# Editing a nanobody against the beta-barrel protein YwiB

Target, YwiB: MPDKRSVTVSFQSWQQEGAQQSILSGELYKLRSGWTLIYREPPDENGIETINTLFVHENEIRLRRRGTIFLEQSFREGATLPGKMETPYGSHDVEALTSLLEIELSDSGGVIEWKYDLLMQDQEVGSFHVRLDIQEEQAG

Starting binder, a nanobody (VHH): QLQLVESGGGLVQAGGSLRLSCTASGSAIMMGWFRQGPGKEREFVAVINLIDGSTYYVDSVKGRFTISRDNAKNTLYLQMNSLKSEDTAVYYCAAVAAKFGMYEYWGKGTRVTVSS

The site on YwiB spanned strands and loops. It included the hydrophobic residues I69, M85, L118, M120, V125 and F128, a loop carrying T87, P88 and Y89, a stretch from S13 to Q20, and polar residues such as E41, R65, H92, Q121 and Q123. All structures and binding effects were predicted rather than measured, and may be mistaken.

Each round edited the incumbent, the best design up to that point. Residues are numbered sequentially along each chain, not by an antibody scheme, and CDR1 to CDR3 are the binder's variable loops.

Round 1. The edit was I to Y at position 29, in CDR1. The starting design had no reliable pose, so the partners of I29 were unknown. Predicted affinity for the target fell relative to the start. The variant could not be placed reliably either, leaving the loss unexplained, and I29 was retained.

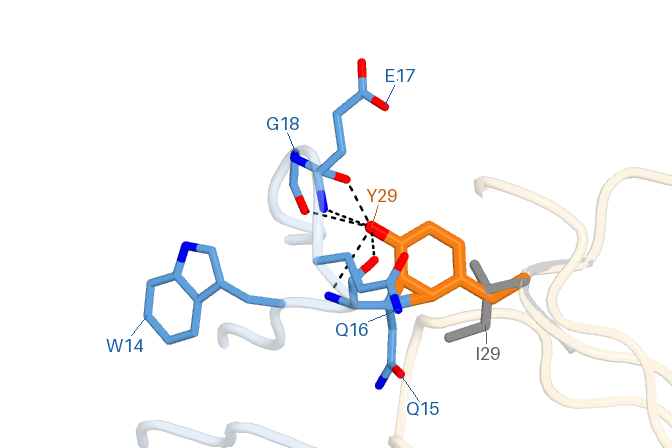
I to Y at position 29 near target W14, Q15 and E17, with the old binder laid onto the new pose, the old side chain gray, the new one orange and target residues blue. Dashes in these pictures mark polar contacts in a single prediction; the discussion ignores those that don't recur across predictions.

Round 2. The neighboring residue, also without known partners, was changed from M to S at position 30. Next to the incumbent, this variant was predicted to bind worse, and it was set aside. Serine offers much less nonpolar surface, but with the pose still uncertain, no particular contact could be blamed.

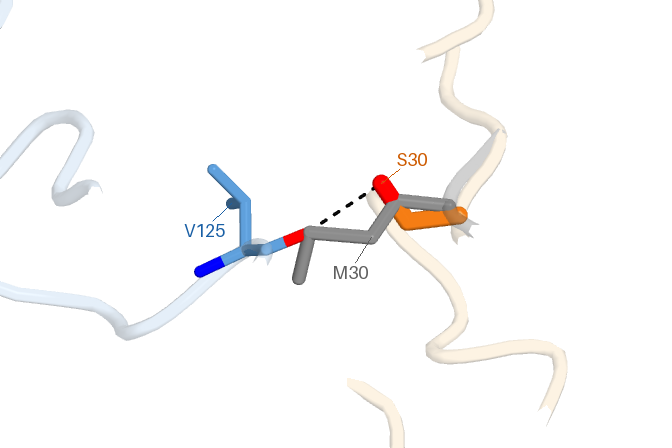
M to S at position 30 near target V125, with the old binder laid onto the new pose.

Round 3. In CDR3, the edit was M to I at position 102, where no contacts could be assigned to the methionine. Predicted binding improved greatly, and the variant became the incumbent. It adopted a well-defined pose, with I102 against target I69, M85 and L118. The compact, branched isoleucine probably fitted this hydrophobic patch better than flexible methionine.

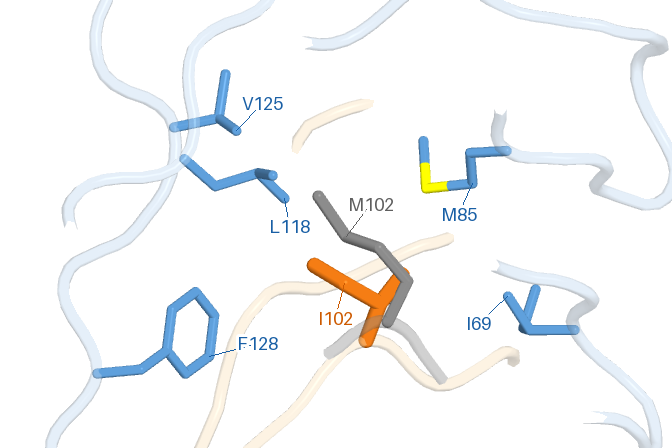
M to I at position 102, with target I69, M85, L118, V125 and F128.

Round 4. Two edits came together: I to L at position 29 and, in CDR2, D to Y at position 52. I29 had rested on target V125, and D52 had hydrogen-bonded to target Q121. Modelled affinity fell relative to the incumbent, so neither edit was kept. L29 still met V125, while Y52 lay against target Q121 and Q123 and hydrogen-bonded to the backbone of M120 and Q121. These contacts explained neither the loss nor which edit caused it.

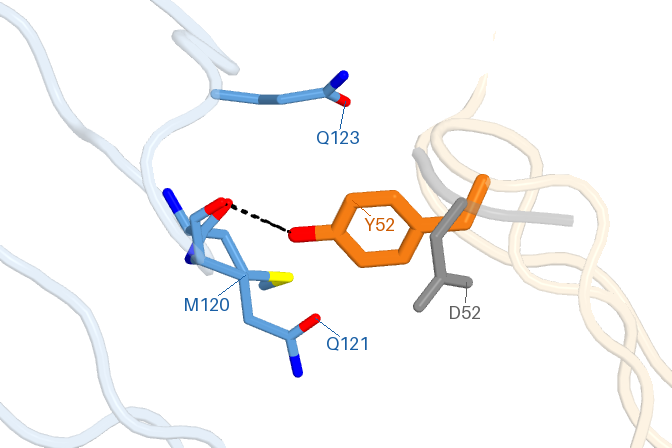
D to Y at position 52, with target M120, Q121 and Q123.

Round 5. The edit was M to F at position 30, where methionine had touched target Y89 and H92. Compared with the incumbent, the variant was predicted to bind better, and it took over. F30 kept those partners and reached target M120, although binder G32 and A94 lost their backbone hydrogen bonds to Y89. A rigid aromatic ring plausibly suited the neighboring tyrosine and histidine rings.

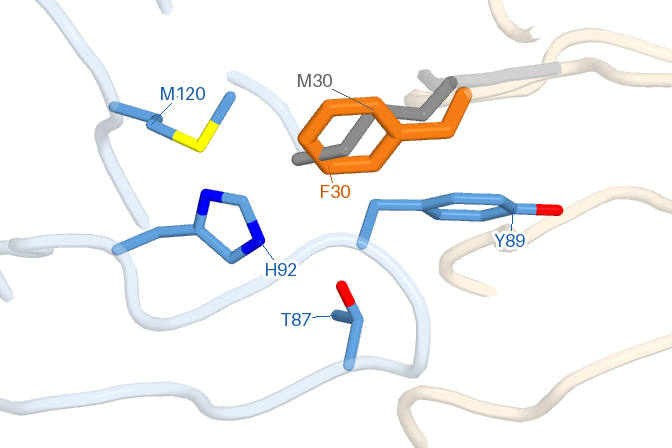
M to F at position 30, with target T87, Y89, H92 and M120.

Round 6. This round combined I to M at position 51, in CDR2, with I to F at position 102. I51 had contacted target M120, Q123 and V125, and I102 had covered target I69, M85 and L118. Computed binding deteriorated sharply, and both isoleucines stayed. M51 kept its neighbors but lost a backbone hydrogen bond to Q123, F102 added target L71, and binder V96 parted from target T87. The bulky ring may have displaced CDR3, though the effects of the two edits could not be separated.

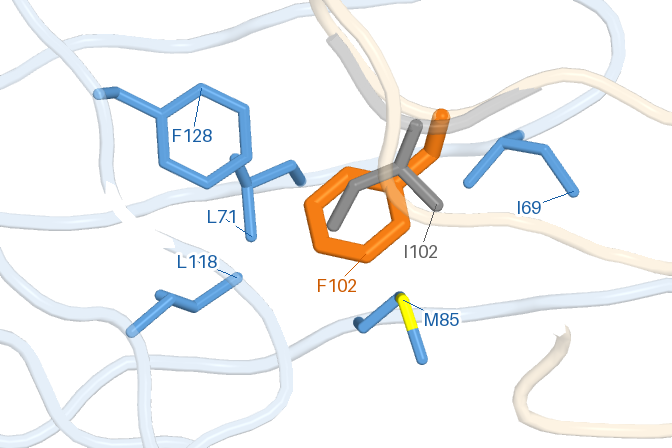
I to F at position 102, with target I69, L71, M85, L118 and F128.

Round 7. The edit was V to L at position 96, a CDR3 residue nestled among target I69, T87 and Y89. Expected affinity dropped below that of the incumbent, which kept its valine. L96 touched target M85 and T87 but no longer I69 or Y89. The longer side chain apparently fitted less well, despite a new hydrogen bond from binder E104 to Y89.

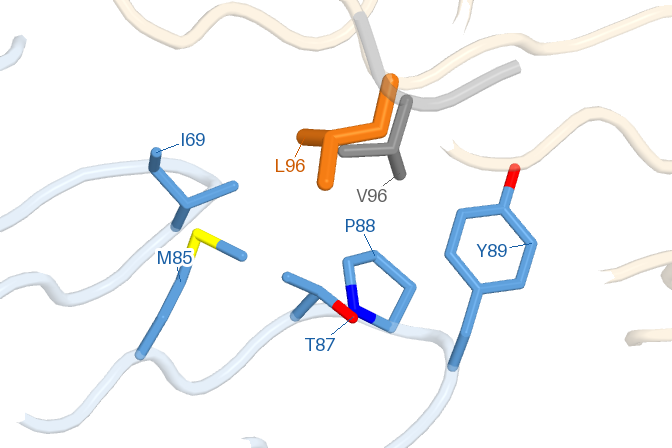
V to L at position 96, with target I69, M85, T87, P88 and Y89.

Round 8. Next came I to D at position 102, replacing the side chain that lay on target I69, M85 and L118. Next to the incumbent, the variant was predicted to bind far worse, and it was discarded. No dependable pose remained. The likely reason was the cost of stripping water from a carboxylate to set it against a hydrophobic patch.

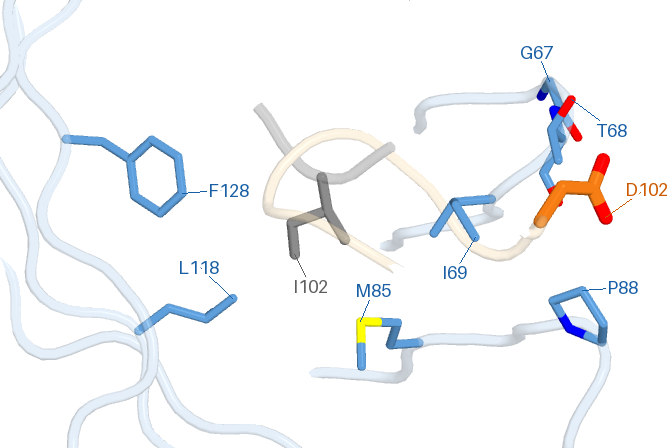
I to D at position 102, with the variant laid onto the earlier design's pose near target I69, M85, L118 and F128.

Round 9. The edits were V to G at position 47, just before CDR2, and A to D at position 94, at the base of CDR3. V47 had leaned on target Y89, which A94 only grazed. Modelled binding improved, and both edits passed into the new incumbent. G47 scarcely reached Y89, but D94 lay against it and hydrogen-bonded to it through side chain and backbone. Binder G32 regained its backbone bond to Y89, A98 met target F128, and the I102 backbone bonded to target R65. Together the edits may have given the tyrosine room and a polar partner, but neither could be credited alone.

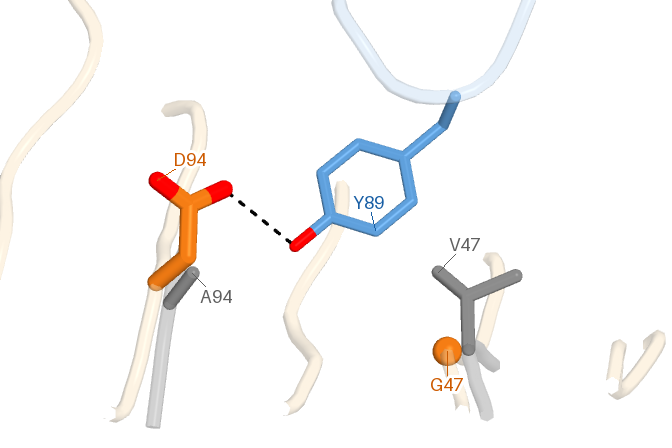
A to D at position 94 and V to G at position 47, with target Y89.

Round 10. This round paired D to A at position 94 with V to L at position 96. D94 had been hydrogen-bonded to target Y89, and V96 had touched target I69, T87 and Y89. Predicted affinity fell steeply, and the incumbent stood. A94 merely brushed Y89, L96 kept only I69 and T87, and binder G32 lost its bond to Y89. The salt bridge from binder K99 to target E17 also disappeared. Leucine alone had cost less on an earlier incumbent, suggesting that removing the aspartate added to the damage.

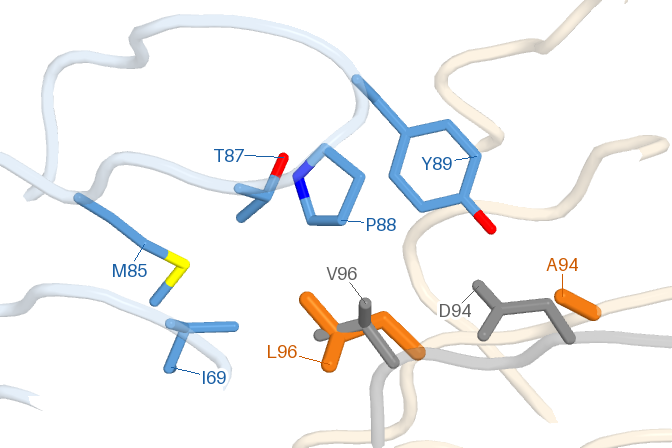
V to L at position 96 and D to A at position 94, with target I69, T87 and Y89.

Round 11. The edits were D to F at position 52 and, in CDR3, F to Y at position 100. D52 had hydrogen-bonded to target Q121, while F100 had spread across target S13 to Q15 and G18 to Q20. The variant was expected to bind about as well as the incumbent, which remained in place. F52 touched target M120, Q121 and Q123 without the hydrogen bond, and Y100 kept the old ring's partners while bonding through its backbone to S13. Either both edits were mild or their effects cancelled.

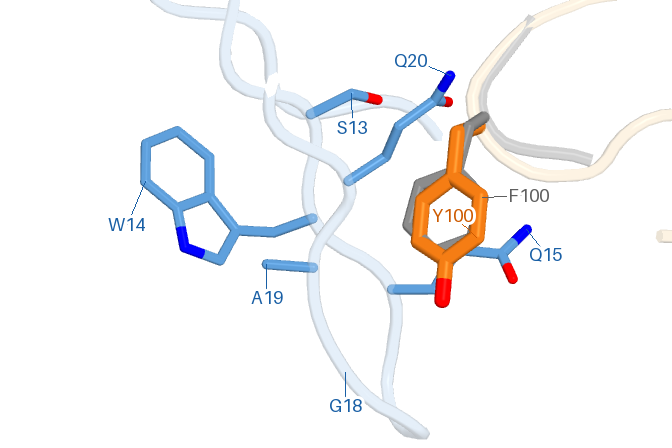
F to Y at position 100, with target S13 to Q15 and G18 to Q20.

Round 12. The edit was F to M at position 30, where the ring had met target Y89, H92 and M120. Computed binding deteriorated, so F30 stayed. M30 reached the same residues and also target T87, while binder I51 lost target M120, and binder A98 and I102 lost target F128. The shape of the side chain seemed to matter more than how many neighbors it reached.

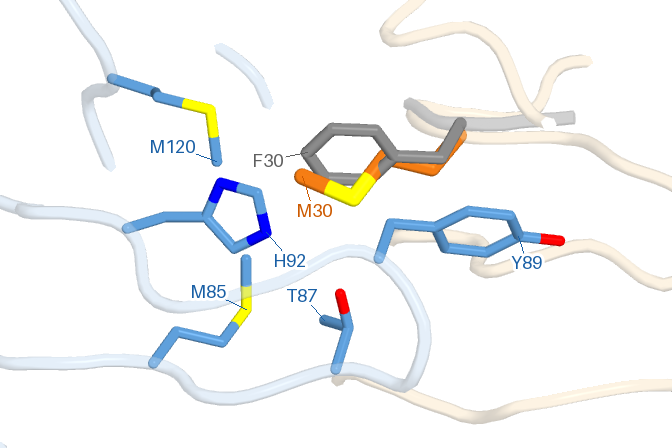
F to M at position 30, with target T87, Y89, H92 and M120.

Round 13. The same ring, beside target Y89, H92 and M120, was replaced in the edit F to L at position 30. Modelled affinity declined relative to the incumbent, and the edit was dropped. L30 touched target T87, Y89 and H92 but missed M120, and binder I102 lost target M85 and F128. Hydrophobic character alone was apparently no substitute for a flat aromatic face.

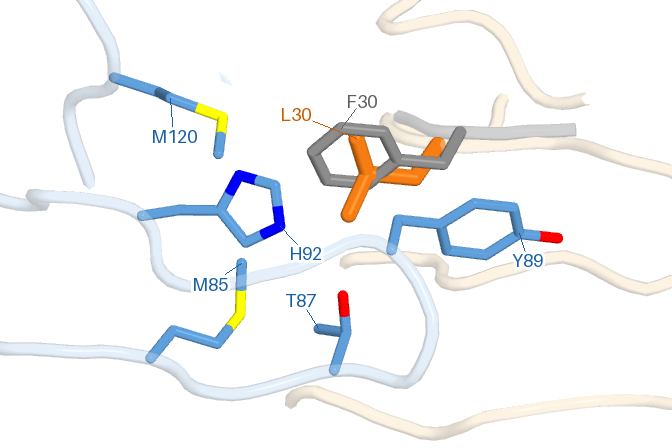
F to L at position 30, with target T87, Y89, H92 and M120.

Round 14. The edit was D to L at position 94, whose carboxylate had hydrogen-bonded to target Y89. Beside the incumbent, the variant was predicted to bind much worse, and D94 was retained. L94 contacted target P88 and Y89 and preserved the backbone bond, but its side chain could form no hydrogen bond. Binder Y103 also lost its bonds to target E41 and R65. Since leucine and aspartate branch alike, the result pointed to the value of a polar partner for the tyrosine.

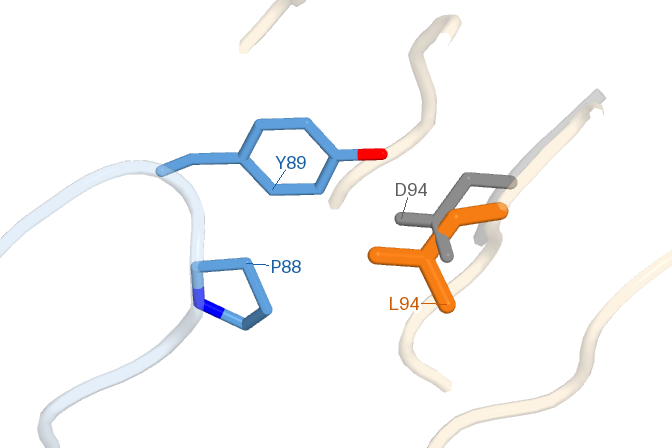
D to L at position 94, with target P88 and Y89.

Round 15. In CDR3, the edit was Y to R at position 103, where tyrosine had hydrogen-bonded to target E41 and R65. Predicted binding remained comparable, and the incumbent was unchanged. R103 formed a salt bridge with E41 but brought its positive charge close to R65, so attraction and repulsion may have balanced.

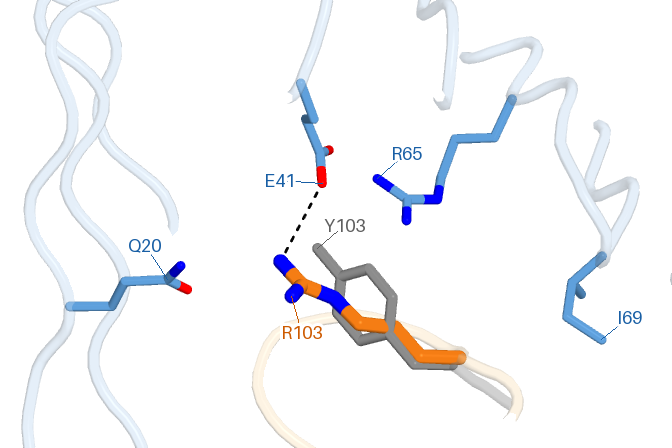
Y to R at position 103, with target Q20, E41, R65 and I69.

Round 16. The edit was D to W at position 52, where aspartate had touched and hydrogen-bonded to target Q121. Computed affinity stayed roughly level with that of the incumbent, which kept D52. W52 also bonded to Q121 and extended to target Q123, while binder I51 lost target M120. This position probably had room for a large ring but little to gain from one.

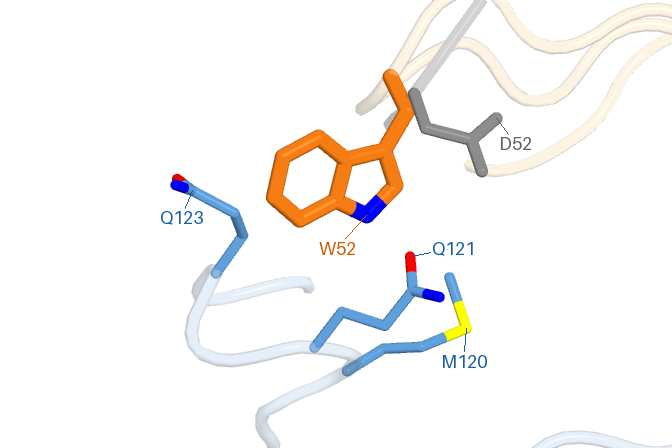
D to W at position 52, with target M120, Q121 and Q123.

Round 17. The edit was G to L at position 32, in the strand after CDR1, where the glycine backbone had hydrogen-bonded to target Y89. Modelled binding deteriorated severely, and glycine was kept. L32 pressed against target P88 and Y89, but the backbone bond vanished, as did every contact between binder D94 and Y89. The added side chain most likely occupied space that the tyrosine needed.

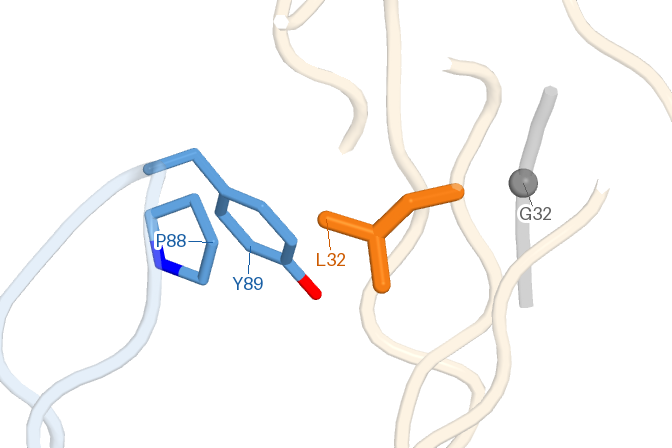
G to L at position 32, with target P88 and Y89.

The best design overall was the incumbent from round 9, carrying M to F at position 30, V to G at position 47, A to D at position 94 and M to I at position 102. Its interface was modelled with confidence, and it was predicted to bind far better than the start.

Final binder: QLQLVESGGGLVQAGGSLRLSCTASGSAIFMGWFRQGPGKEREFVAGINLIDGSTYYVDSVKGRFTISRDNAKNTLYLQMNSLKSEDTAVYYCDAVAAKFGIYEYWGKGTRVTVSS

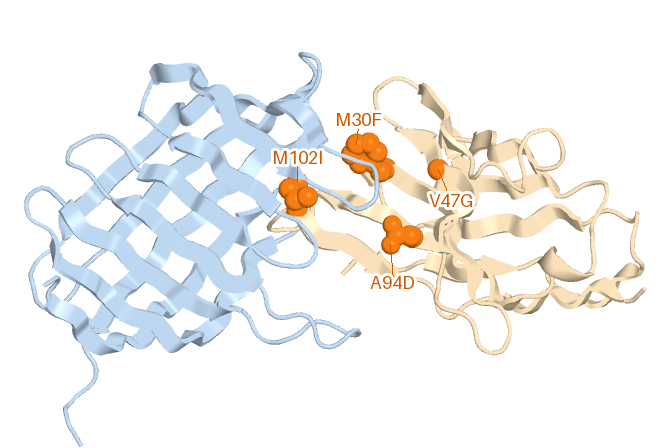
The whole final complex, with the target pale blue, the binder pale orange and the side chains that differ from the start as orange spheres.

For this target, the predictions favor a binder that covers the hydrophobic patch and accommodates Y89. The patch at target I69, M85, L118 and F128 is best served by isoleucine at binder position 102. Around target Y89, the preferred binder residues are an aromatic F30, a tiny G32, a hydrogen-bonding D94 and a compact V96, accompanied by G47, whose separate contribution is unknown. Binder F100 extends the interface over the target's S13 to Q20 stretch, and I29 and I51 cover target V125. Positions 52 and 103 appear more tolerant, accepting tryptophan and arginine respectively. The predictions argue against aspartate or methionine at 102, loss of the ring at 30, added bulk at 32 or 96, and a nonpolar side chain at 94.